Side-chain requirements for a nanobody against a DUF7782 domain

The target was a DUF7782 domain-containing protein from Mycobacteriales, possibly represented here by a single domain. The site consisted of short helical segments and the loops beside them.

Target sequence: MIEEITGAGEEITGPEAQAFLTRRRYLRETSDAELLDKRLSVAPVMLEEHSLPGEEGWQQVGSAVRRPGGPAAVLGVDEVSRALLAGCRGQVPLQTLIELLAGFHGVDPDALATAALPVVREAIGRGILYEAN

Starting nanobody: QVQLVESGGGLVQPGGSLRLSCAASGFTSDYYIMGWYRQAPGKQRELVARFLSTGLTKYADSVKGRFTISGDNAKNTVYLQMNSLKPEDTAVYYCNAVVLVNPRTGGFRDYWGQGTQVTVSS

In silico complex, binder last:
Amino acid sequence: MIEEITGAGEEITGPEAQAFLTRRRYLRETSDAELLDKRLSVAPVMLEEHSLPGEEGWQQVGSAVRRPGGPAAVLGVDEVSRALLAGCRGQVPLQTLIELLAGFHGVDPDALATAALPVVREAIGRGILYEAN
Amino acid sequence: QVQLVESGGGLVQPGGSLRLSCAASGFTSDYYIMGWYRQAPGKQRELVARFLSTGLTKYADSVKGRFTISGDNAKNTVYLQMNSLKPEDTAVYYCNAVVLVNPRTGGFRDYWGQGTQVTVSS
């Protein structure tokens, strides 16, 4: 398990632990500029809408995406973030998706990228986004 | 259905000029990016220039100052004016369009043309 650190051999445990370490390495080794040029893919996820009762009936107060069968892989999202994630289908660079959404919303693409990149990195860390290559 | 048709490629001497055109039909949205990628034999396809339907443009460093991308909304067409051509610009040039079909749900469509050959040789 920690053999090479203590003079004993390192032990890799389980496919899920290996996938986690792989995602951490990817995030550490990929700059923001490089990430914007990647063609990312969204894993099969479910969109969850969270509502509270109010005077006019159920009122939506938030949204999240969750990987099937993975209770720890939940990510809270707003409308722009969930549209961005759904557009990640491995065919176009992340920057292209951001620029199109920024144009529709009438905002500066660089500002939207700055806001979106932390969400994208969290999604990669949770296994919600990945680069298939 | 969207179709992209490229034209304007050919053989030209170093220092010469060419103008590529990409005509799109069937767009369903006012929010799109059209652009040009190129691929030389044995190399990966690389971005040359992009035109956002909002008017913004972007260029690869290797072509800045020599190439100009522009759009004609009335014809759904983008143009790549290529000046001061060099032998290293020799490649197949592909038109690409990415269209935002549904901004609320993240509906994007990606389209590619068939390519047009540009050859810069003495």
């Amino acid at each position: 398990m920690i053999e090479e650190i203590t003079g004993a051999g390192e032990e890799i445990t389980g496919p899920e632990a290996q996938a986690f370490l792989t995602r951490r390495r990817y995030l550490r080794e990929t700059s923001d500029a490089e990430l914007l040029d990647k063609r990312l893919s969204v894993a099969p996820v479910m969109l969850e809408e969270h509502s509270l009762p109010g005077e006019e009936g159920w009122q939506q107060v938030g949204s999240a995406v969750r990987r099937p069968g993975g209770p720890a892989a939940v990510l809270g999202v707003d409308e722009v973030s969930r549209a961005l994630l759904a557009g990640c289908r491995g065919q176009v660079p992340l920057q292209t998706l951001i620029e199109l959404l920024a144009g529709f919303h009438g905002v500066d693409p660089d500002a939207l990228a700055t806001a979106a990149l932390p969400v994208v990195r969290e999604a990669i860390g949770r296994g919600i986004l990945y680069e298939a290559n | 259905q969207v179709q992209l048709v490229e034209s304007g490629g050919g053989l030209v001497q170093p220092g010469g000029s060419l103008r590529l055109s990409c005509a799109a039909s069937g767009f369903t949205s006012d929010y799109y990016i059209m652009g040009w990628y190129r691929q030389a034999p044995g190399k990966q396809r690389e971005l040359v220039a992009r035109f956002l339907s909002t008017g913004l443009t972007k260029y690869a460093d290797s072509v800045k100052g020599r190439f100009t991308i522009s759009g004609d909304n009335a014809k759904n067409t983008v143009y790549l004016q290529m000046n001061s051509l060099k032998p290293e610009d020799t490649a197949v040039y592909y038109c690409n369009a990415v269209v935002l079909v549904n901004p609320r749900t993240g509906g994007f469509r990606d389209y590619w043309g068939q390519g047009t050959q540009v050859t810069v040789s003495s």

All structures and binding outcomes were computational predictions, with no measured affinities behind them. Residues were numbered sequentially along each chain, without an antibody numbering scheme. Mutations always refer to the binder, and each variant was built on and compared with the template, the best design at that point.

In the starting model, the binder's Ile33 (CDR1) and Val98, Leu100 and Phe108 (CDR3) gathered around target Leu100. Binder Tyr31 lay against target Phe104, while Arg50 and Lys58 of CDR2 formed salt bridges with target Glu99.

The first variant combined Y32I, K58S and L100A, and its predicted binding was far weaker than the template's. No reliable pose emerged. Alanine could hardly replace the binder's Leu100 against target Leu100, Leu101 and Phe104, and serine could not keep the salt bridge to target Glu99. Either loss may have mattered, whereas binder Tyr32 had only grazed the target.

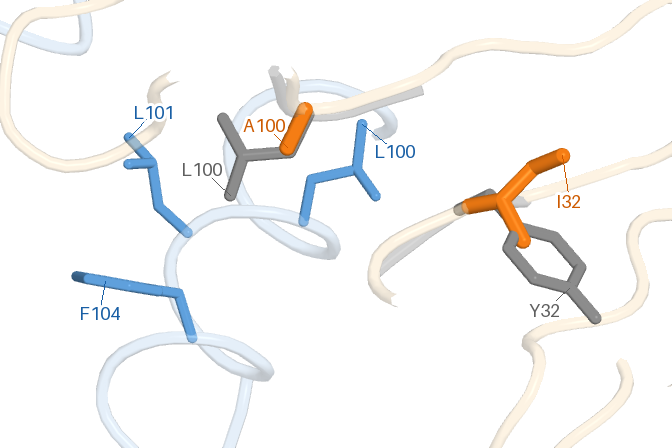
L100A and Y32I near target Leu100, Leu101 and Phe104, with old side chains gray, new ones orange and target residues blue. Only one of the repeated predictions is pictured each time, with dashes for its possible hydrogen bonds; the text follows the consensus of the predictions, so the two can differ.

The predicted consequence of R50L, V98I and P103F was preserved binding. Leu50 gave up the arginine's bonds to target Thr96 and Glu99 and rested on Val92 and Thr96, while Ile98 met target Gln91 and Val92. In a shifted pose, binder Phe103 reached beyond target Phe104 to neighbours including Val80, Ala83 and Leu101. New nonpolar contact may have offset the lost polar bonds, but the template was retained.

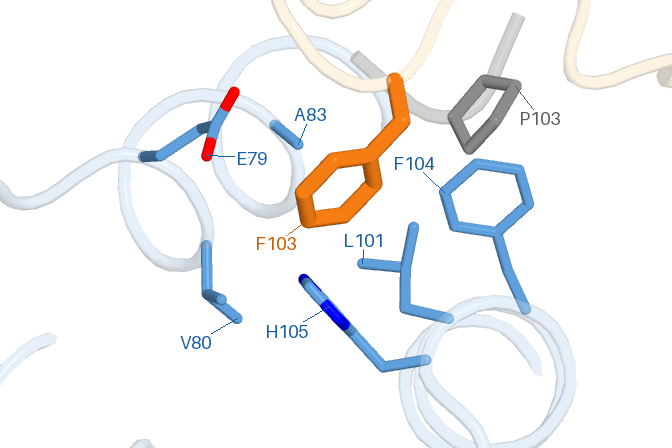
P103F with target Glu79, Val80, Ala83, Leu101, Phe104 and His105.

Introducing Y31K, L52E and V98L sharply lowered the predicted affinity. Lys31 kept the tyrosine's partners, target Gly103 and Phe104, but Leu98 lost target Thr96. Glu52 placed a negative charge where leucine had lain against target Glu99, and binder Arg50 lost its bonds to Thr96 and Glu99. Repulsion between the glutamates was a plausible contributor.

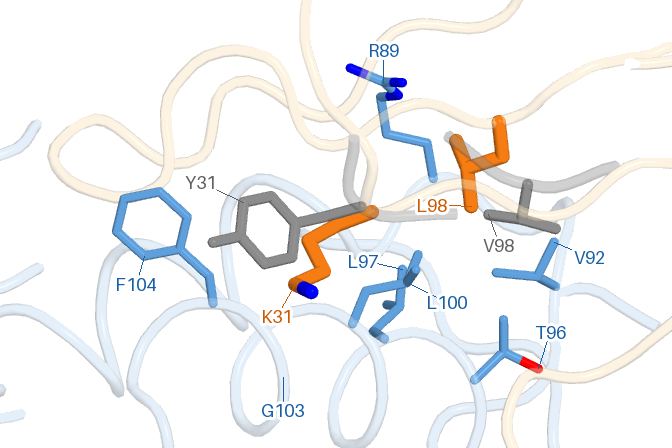
V98L and Y31K with target residues including Val92, Thr96, Leu100 and Phe104.

In silico, the affinity of the I33F, R104S and G106S variant declined steeply, and the complex could not be modelled with confidence. Phenylalanine may have crowded the place where Ile33 met target Thr96 and Leu100. Ser104 could not retain the arginine's salt bridge to target Glu79, and Ser106 replaced a flexible glycine near target Ala83. These effects could not be separated.

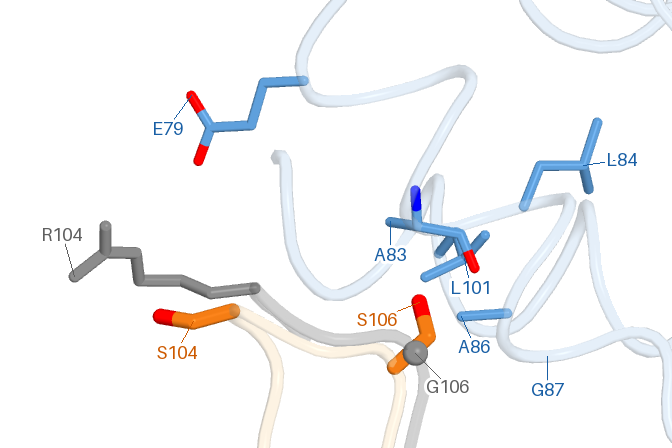
G106S and R104S with target residues including Glu79, Ala83, Ala86 and Gly87.

For the I33Y, P103F and G106M variant, computed binding was much weaker than the template's, again without a dependable pose. P103F had been tolerated earlier, which directed suspicion toward the aromatic ring at binder position 33 or the long methionine near target Ala83, Ala86 and Gly87.

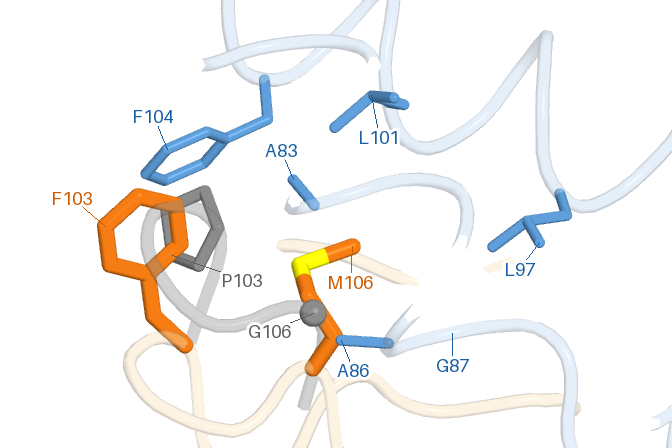
G106M and P103F with target residues including Ala83, Gly87, Leu101 and Phe104.

Together, I33W and G106L left predicted binding about unchanged, although the nanobody sat differently. Trp33 exchanged target Thr96 for Gly103 and Phe104 while keeping Leu100, and Leu106 moved to target Gln95, Thr96 and Glu99. Bulk at these positions could thus be accommodated, apparently by rearranging the interface. Neither mutation was kept.

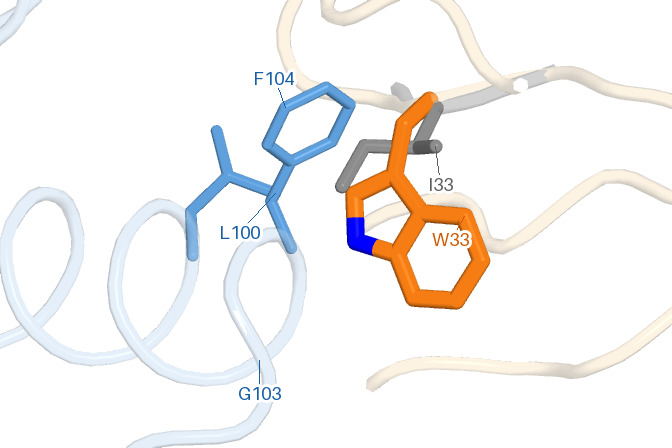
I33W with target Leu100, Gly103 and Phe104, the old binder superposed on the new pose.

Introducing L56Y, G107D and F108V raised the predicted affinity. In CDR2, Tyr56 rested on target Pro109, which leucine had only brushed. Asp107 formed a salt bridge with target Arg89, where glycine had made no steady contact. Val108 gave up the phenylalanine's contacts with target Gly87, Leu97, Leu100 and Leu101 and settled on Val92. Removing the ring may have let CDR3 approach more closely, since binder Thr105 gained a main-chain hydrogen bond to target Gly87. This variant became the template.

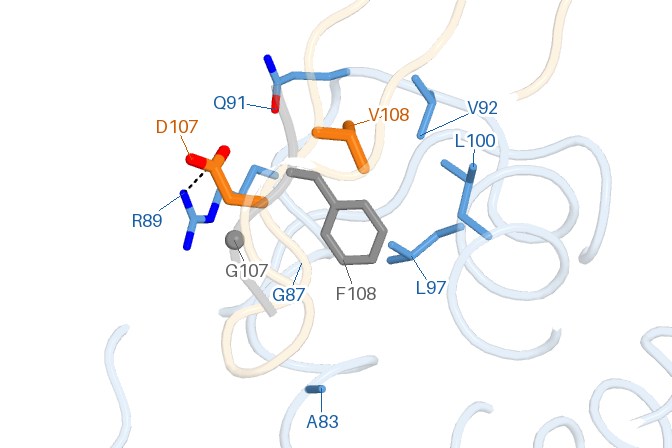
F108V and G107D with target residues including Gly87, Arg89, Val92 and Leu100.

The modelled affinity of the T105S and V108A variant was on par with the template's. Ser105 kept the hydrogen bond to target Gly87, as expected of a bond between backbones. Ala108 and binder Val98 both lost firm contact with target Val92, with little apparent cost. The template stayed as it was.

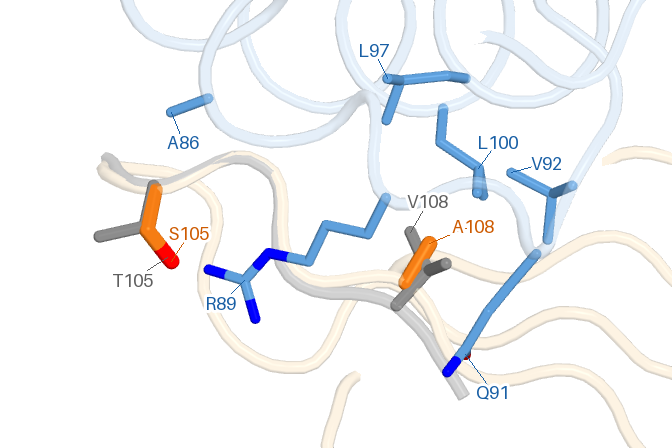
T105S and V108A with target residues including Ala86, Arg89, Gln91 and Val92.

With T54E, V98L and P103I, predicted binding was far weaker than the template's. Glu54 lost the threonine's contact with target Gly103, Ile103 moved from target Phe104 to Ala83, and Leu98 left target Val92 and only skimmed Thr96 and Leu100. Both variants carrying V98L also lost the hydrogen bond from binder Arg50 to target Thr96, suggesting that leucine's shape fitted poorly here.

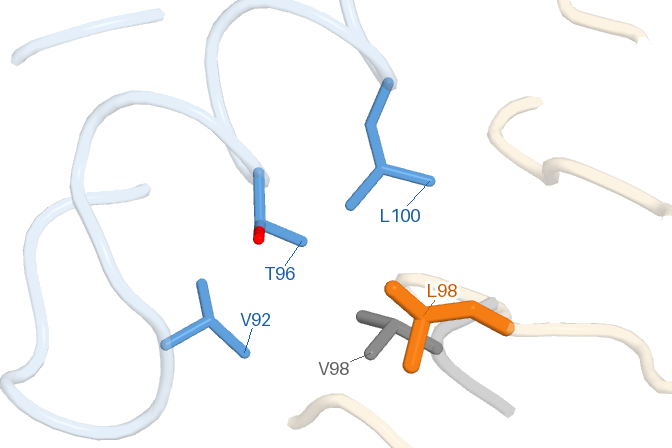
V98L with target Val92, Thr96 and Leu100.

The computed consequence of L52Y, V98P and L100Q was greatly weakened binding, with no credible pose. Proline may have distorted the base of CDR3, and glutamine put a polar amide where leucine had met target Leu100 and Leu101. Tyrosine also added bulk beside target Glu99, so no single cause could be assigned.

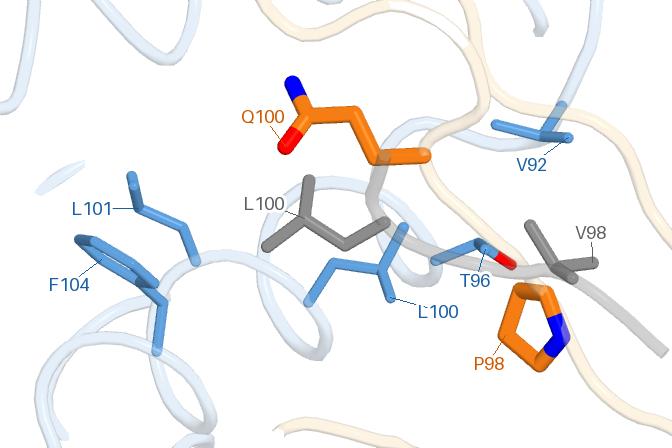
V98P and L100Q with target Val92, Thr96, Leu100, Leu101 and Phe104.

Introducing T54V and G106S maintained the predicted affinity. Valine, similar in shape to threonine, kept the contact with target Gly103. Ser106 went beyond the glycine's faint contacts, hydrogen-bonding to the backbone of target Ala83 and touching Ala86, while binder Thr105 traded its bond to target Gly87 for one to Arg89. The exchange appeared even, and was not adopted.

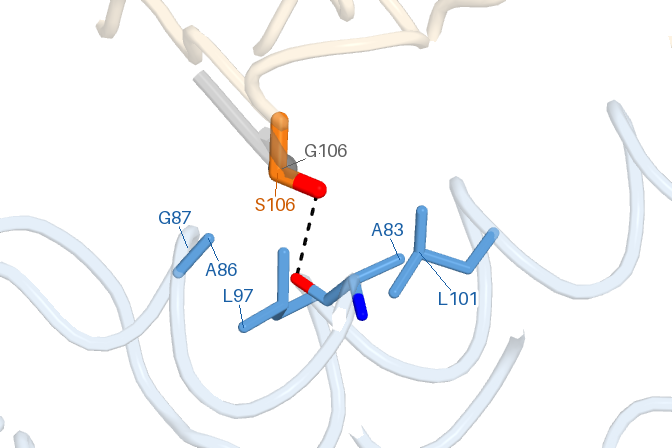
G106S with target Ala83, Ala86, Gly87, Leu97 and Leu101.

In silico, the affinity of the Y31I, T54E and G106S variant declined. Ser106 made the same contacts as in the preceding variant, pointing to the other mutations. Ile31 kept target Phe104 and exchanged Gly103 for Leu100, while Glu54 again found no steady partner. Binder Ile33, Leu52 and Leu100 also lost contacts, suggesting a looser fit along the helix.

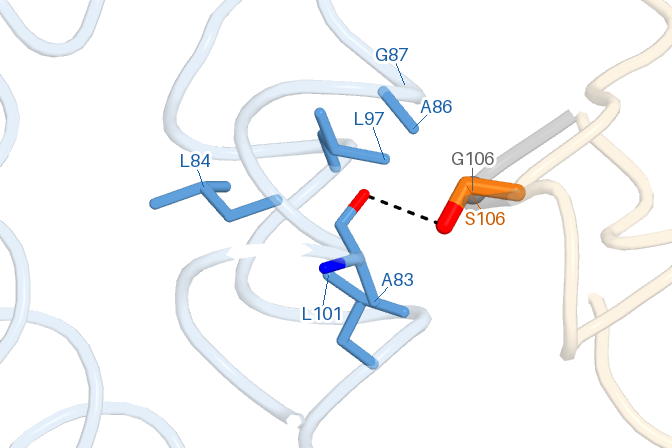
G106S with target residues including Ala83, Leu84, Ala86 and Gly87.

The I33V and R50H variant was predicted to bind more strongly than the template. The smaller Val33 still met target Thr96 and Leu100. His50 lay against target Thr96 and Glu99, replacing the arginine's salt bridge with a hydrogen bond to Glu99. The shorter side chains may have let CDR2 settle closer, as binder Leu52 reached target Leu100 and binder Tyr56 touched target Glu99 and hydrogen-bonded to target Asp110. Both mutations were carried forward.

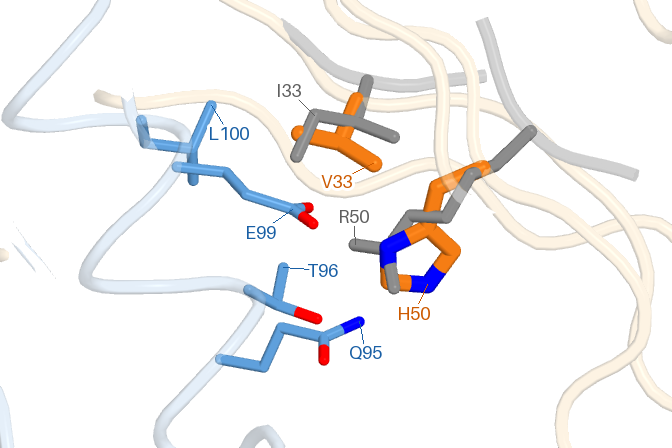
I33V and R50H with target Gln95, Thr96, Glu99 and Leu100.

The predicted consequence of Y56W and V108L was weakened binding. Trp56 still covered target Glu99 and Pro109 but, lacking the tyrosine hydroxyl, lost the bond to target Asp110. Leu108 met target Val92 just as valine had, and the backbone bond from binder Thr105 to target Gly87 disappeared. The extra bulk seemed to cost hydrogen bonds without adding partners.

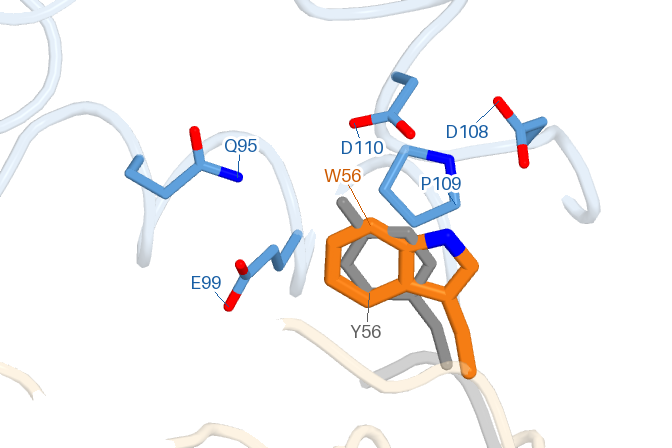
Y56W with target Gln95, Glu99, Asp108, Pro109 and Asp110.

Introducing L52V, Y56H and L100T greatly lowered the computed affinity. Val52 kept target Glu99 but no longer reached Leu100, and His56 retained only slight contact with target Pro109. Binder Thr100 lost target Phe104 and scarcely met Leu100. New polar contacts with target Asp37 and Arg39 apparently could not compensate for the reduced coverage.

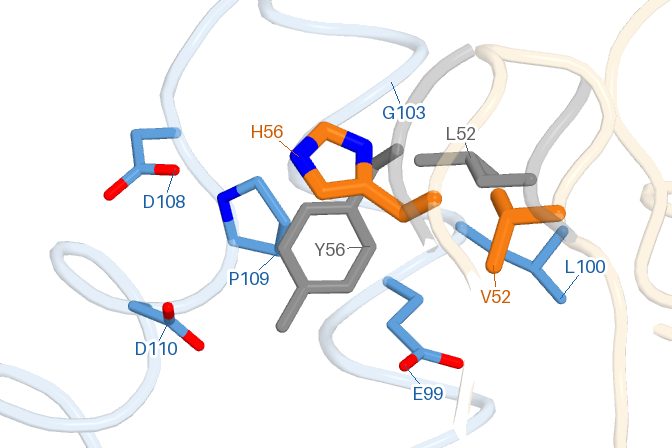
Y56H and L52V with target residues including Glu99, Leu100, Pro109 and Asp110.

The modelled affinity of the H50F and D110N variant fell below the template's. Phe50 remained against target Glu99 but could not hydrogen-bond to it, and lost Thr96. At the end of CDR3, Asn110 kept target Val92 and gained a bond to the backbone of Gln91. Leaving the target's carboxylate beside a nonpolar ring seemed the likelier cause of the decline.

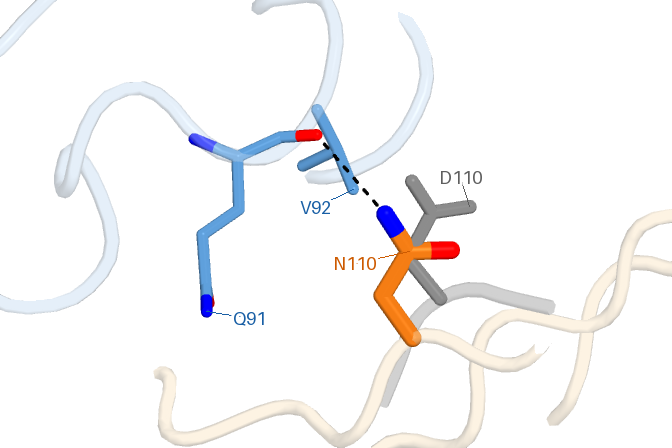
D110N with target Gln91 and Val92.

For the Y32R, T54I and K58F variant, predicted binding was far weaker than the template's. Arg32 remained peripheral, and Ile54 kept target Gly103. Phe58 lay on target Glu99, whereas lysine had rested on Gln95, and binder Tyr56 lost its packing against target Glu99 and Asp110. The new ring may have displaced the tyrosine, though the contacts did not fully explain so large a drop.

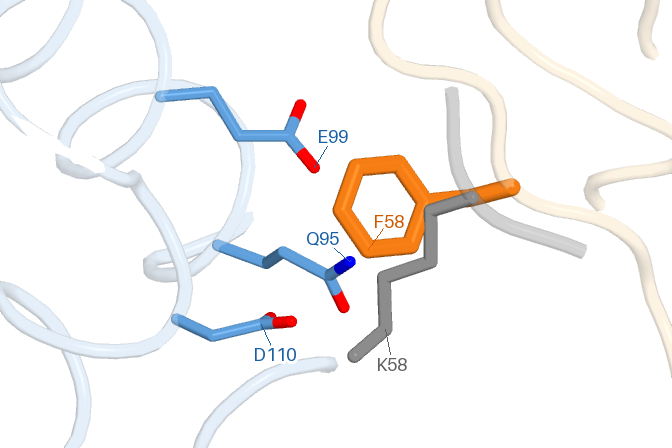
K58F with target Gln95, Glu99 and Asp110.

The computed consequence of Y31T, V98Y and D107Q was strengthened binding. Thr31 kept target Phe104 and exchanged Gly103 for Leu100. Tyr98 left target Leu100, spread over Val92, Pro93 and Thr96, and hydrogen-bonded to Arg39. Gln107 gave up the salt bridge to target Arg89, while binder Val108 gained a backbone bond to target Gln91 and contact with Leu100. The tyrosine's ring and hydroxyl offered an attractive explanation, but its contribution was not isolated. All three mutations were kept.

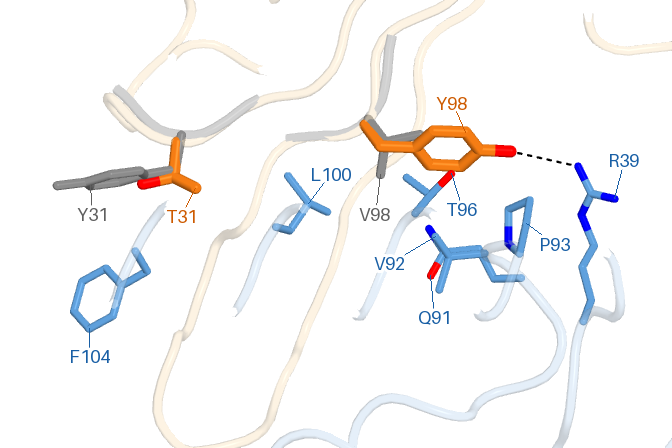
V98Y and Y31T with target residues including Arg39, Val92, Pro93, Thr96 and Phe104.

This variant was the best overall, with a confidently modelled interface and far stronger predicted binding than the starting nanobody. It carried Y31T, I33V, R50H, L56Y, V98Y, D107Q and F108V.

Final sequence: QVQLVESGGGLVQPGGSLRLSCAASGFTSDTYVMGWYRQAPGKQRELVAHFLSTGYTKYADSVKGRFTISGDNAKNTVYLQMNSLKPEDTAVYYCNAYVLVNPRTGQVRDYWGQGTQVTVSS

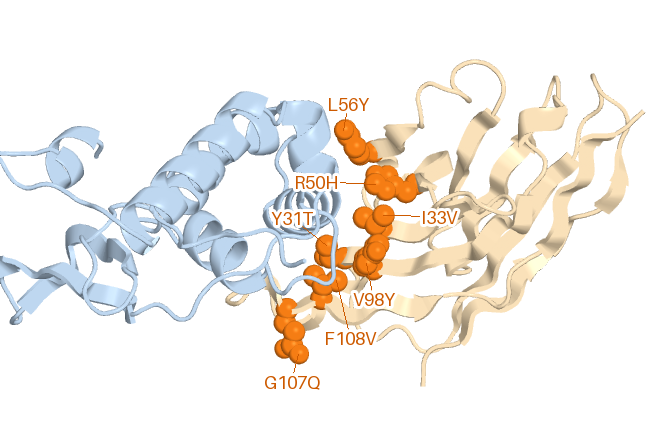
The final complex, with the target pale blue, the binder pale orange and side chains differing from the start shown as orange spheres.

Because mutations came in groups, the preferences at individual positions remained inferences. The predictions favored nonpolar coverage of target Leu100, Leu101 and Phe104, with leucine at binder position 100, supported by Leu52 and compact residues at 33 and 108. Around this core they favored rings able to both pack and hydrogen-bond: His50 at target Glu99, Tyr56 at target Pro109 and Asp110, and Tyr98 at target Val92, Pro93 and Arg39. A small uncharged residue at binder position 54 suited target Gly103, and the CDR3 backbone supplied bonds to target Gly87 and Gln91. The salt bridges to target Glu99 and Arg89 appeared replaceable.

The predictions disfavored variants with smaller or polar residues at binder position 100, glutamate at 52 or 54, leucine or proline at 98, or replacements for Lys58. They also disfavored those that exchanged His50 for phenylalanine or Tyr56 for another ring, while aromatic residues at binder position 33 accompanied either an uncertain pose or a different one.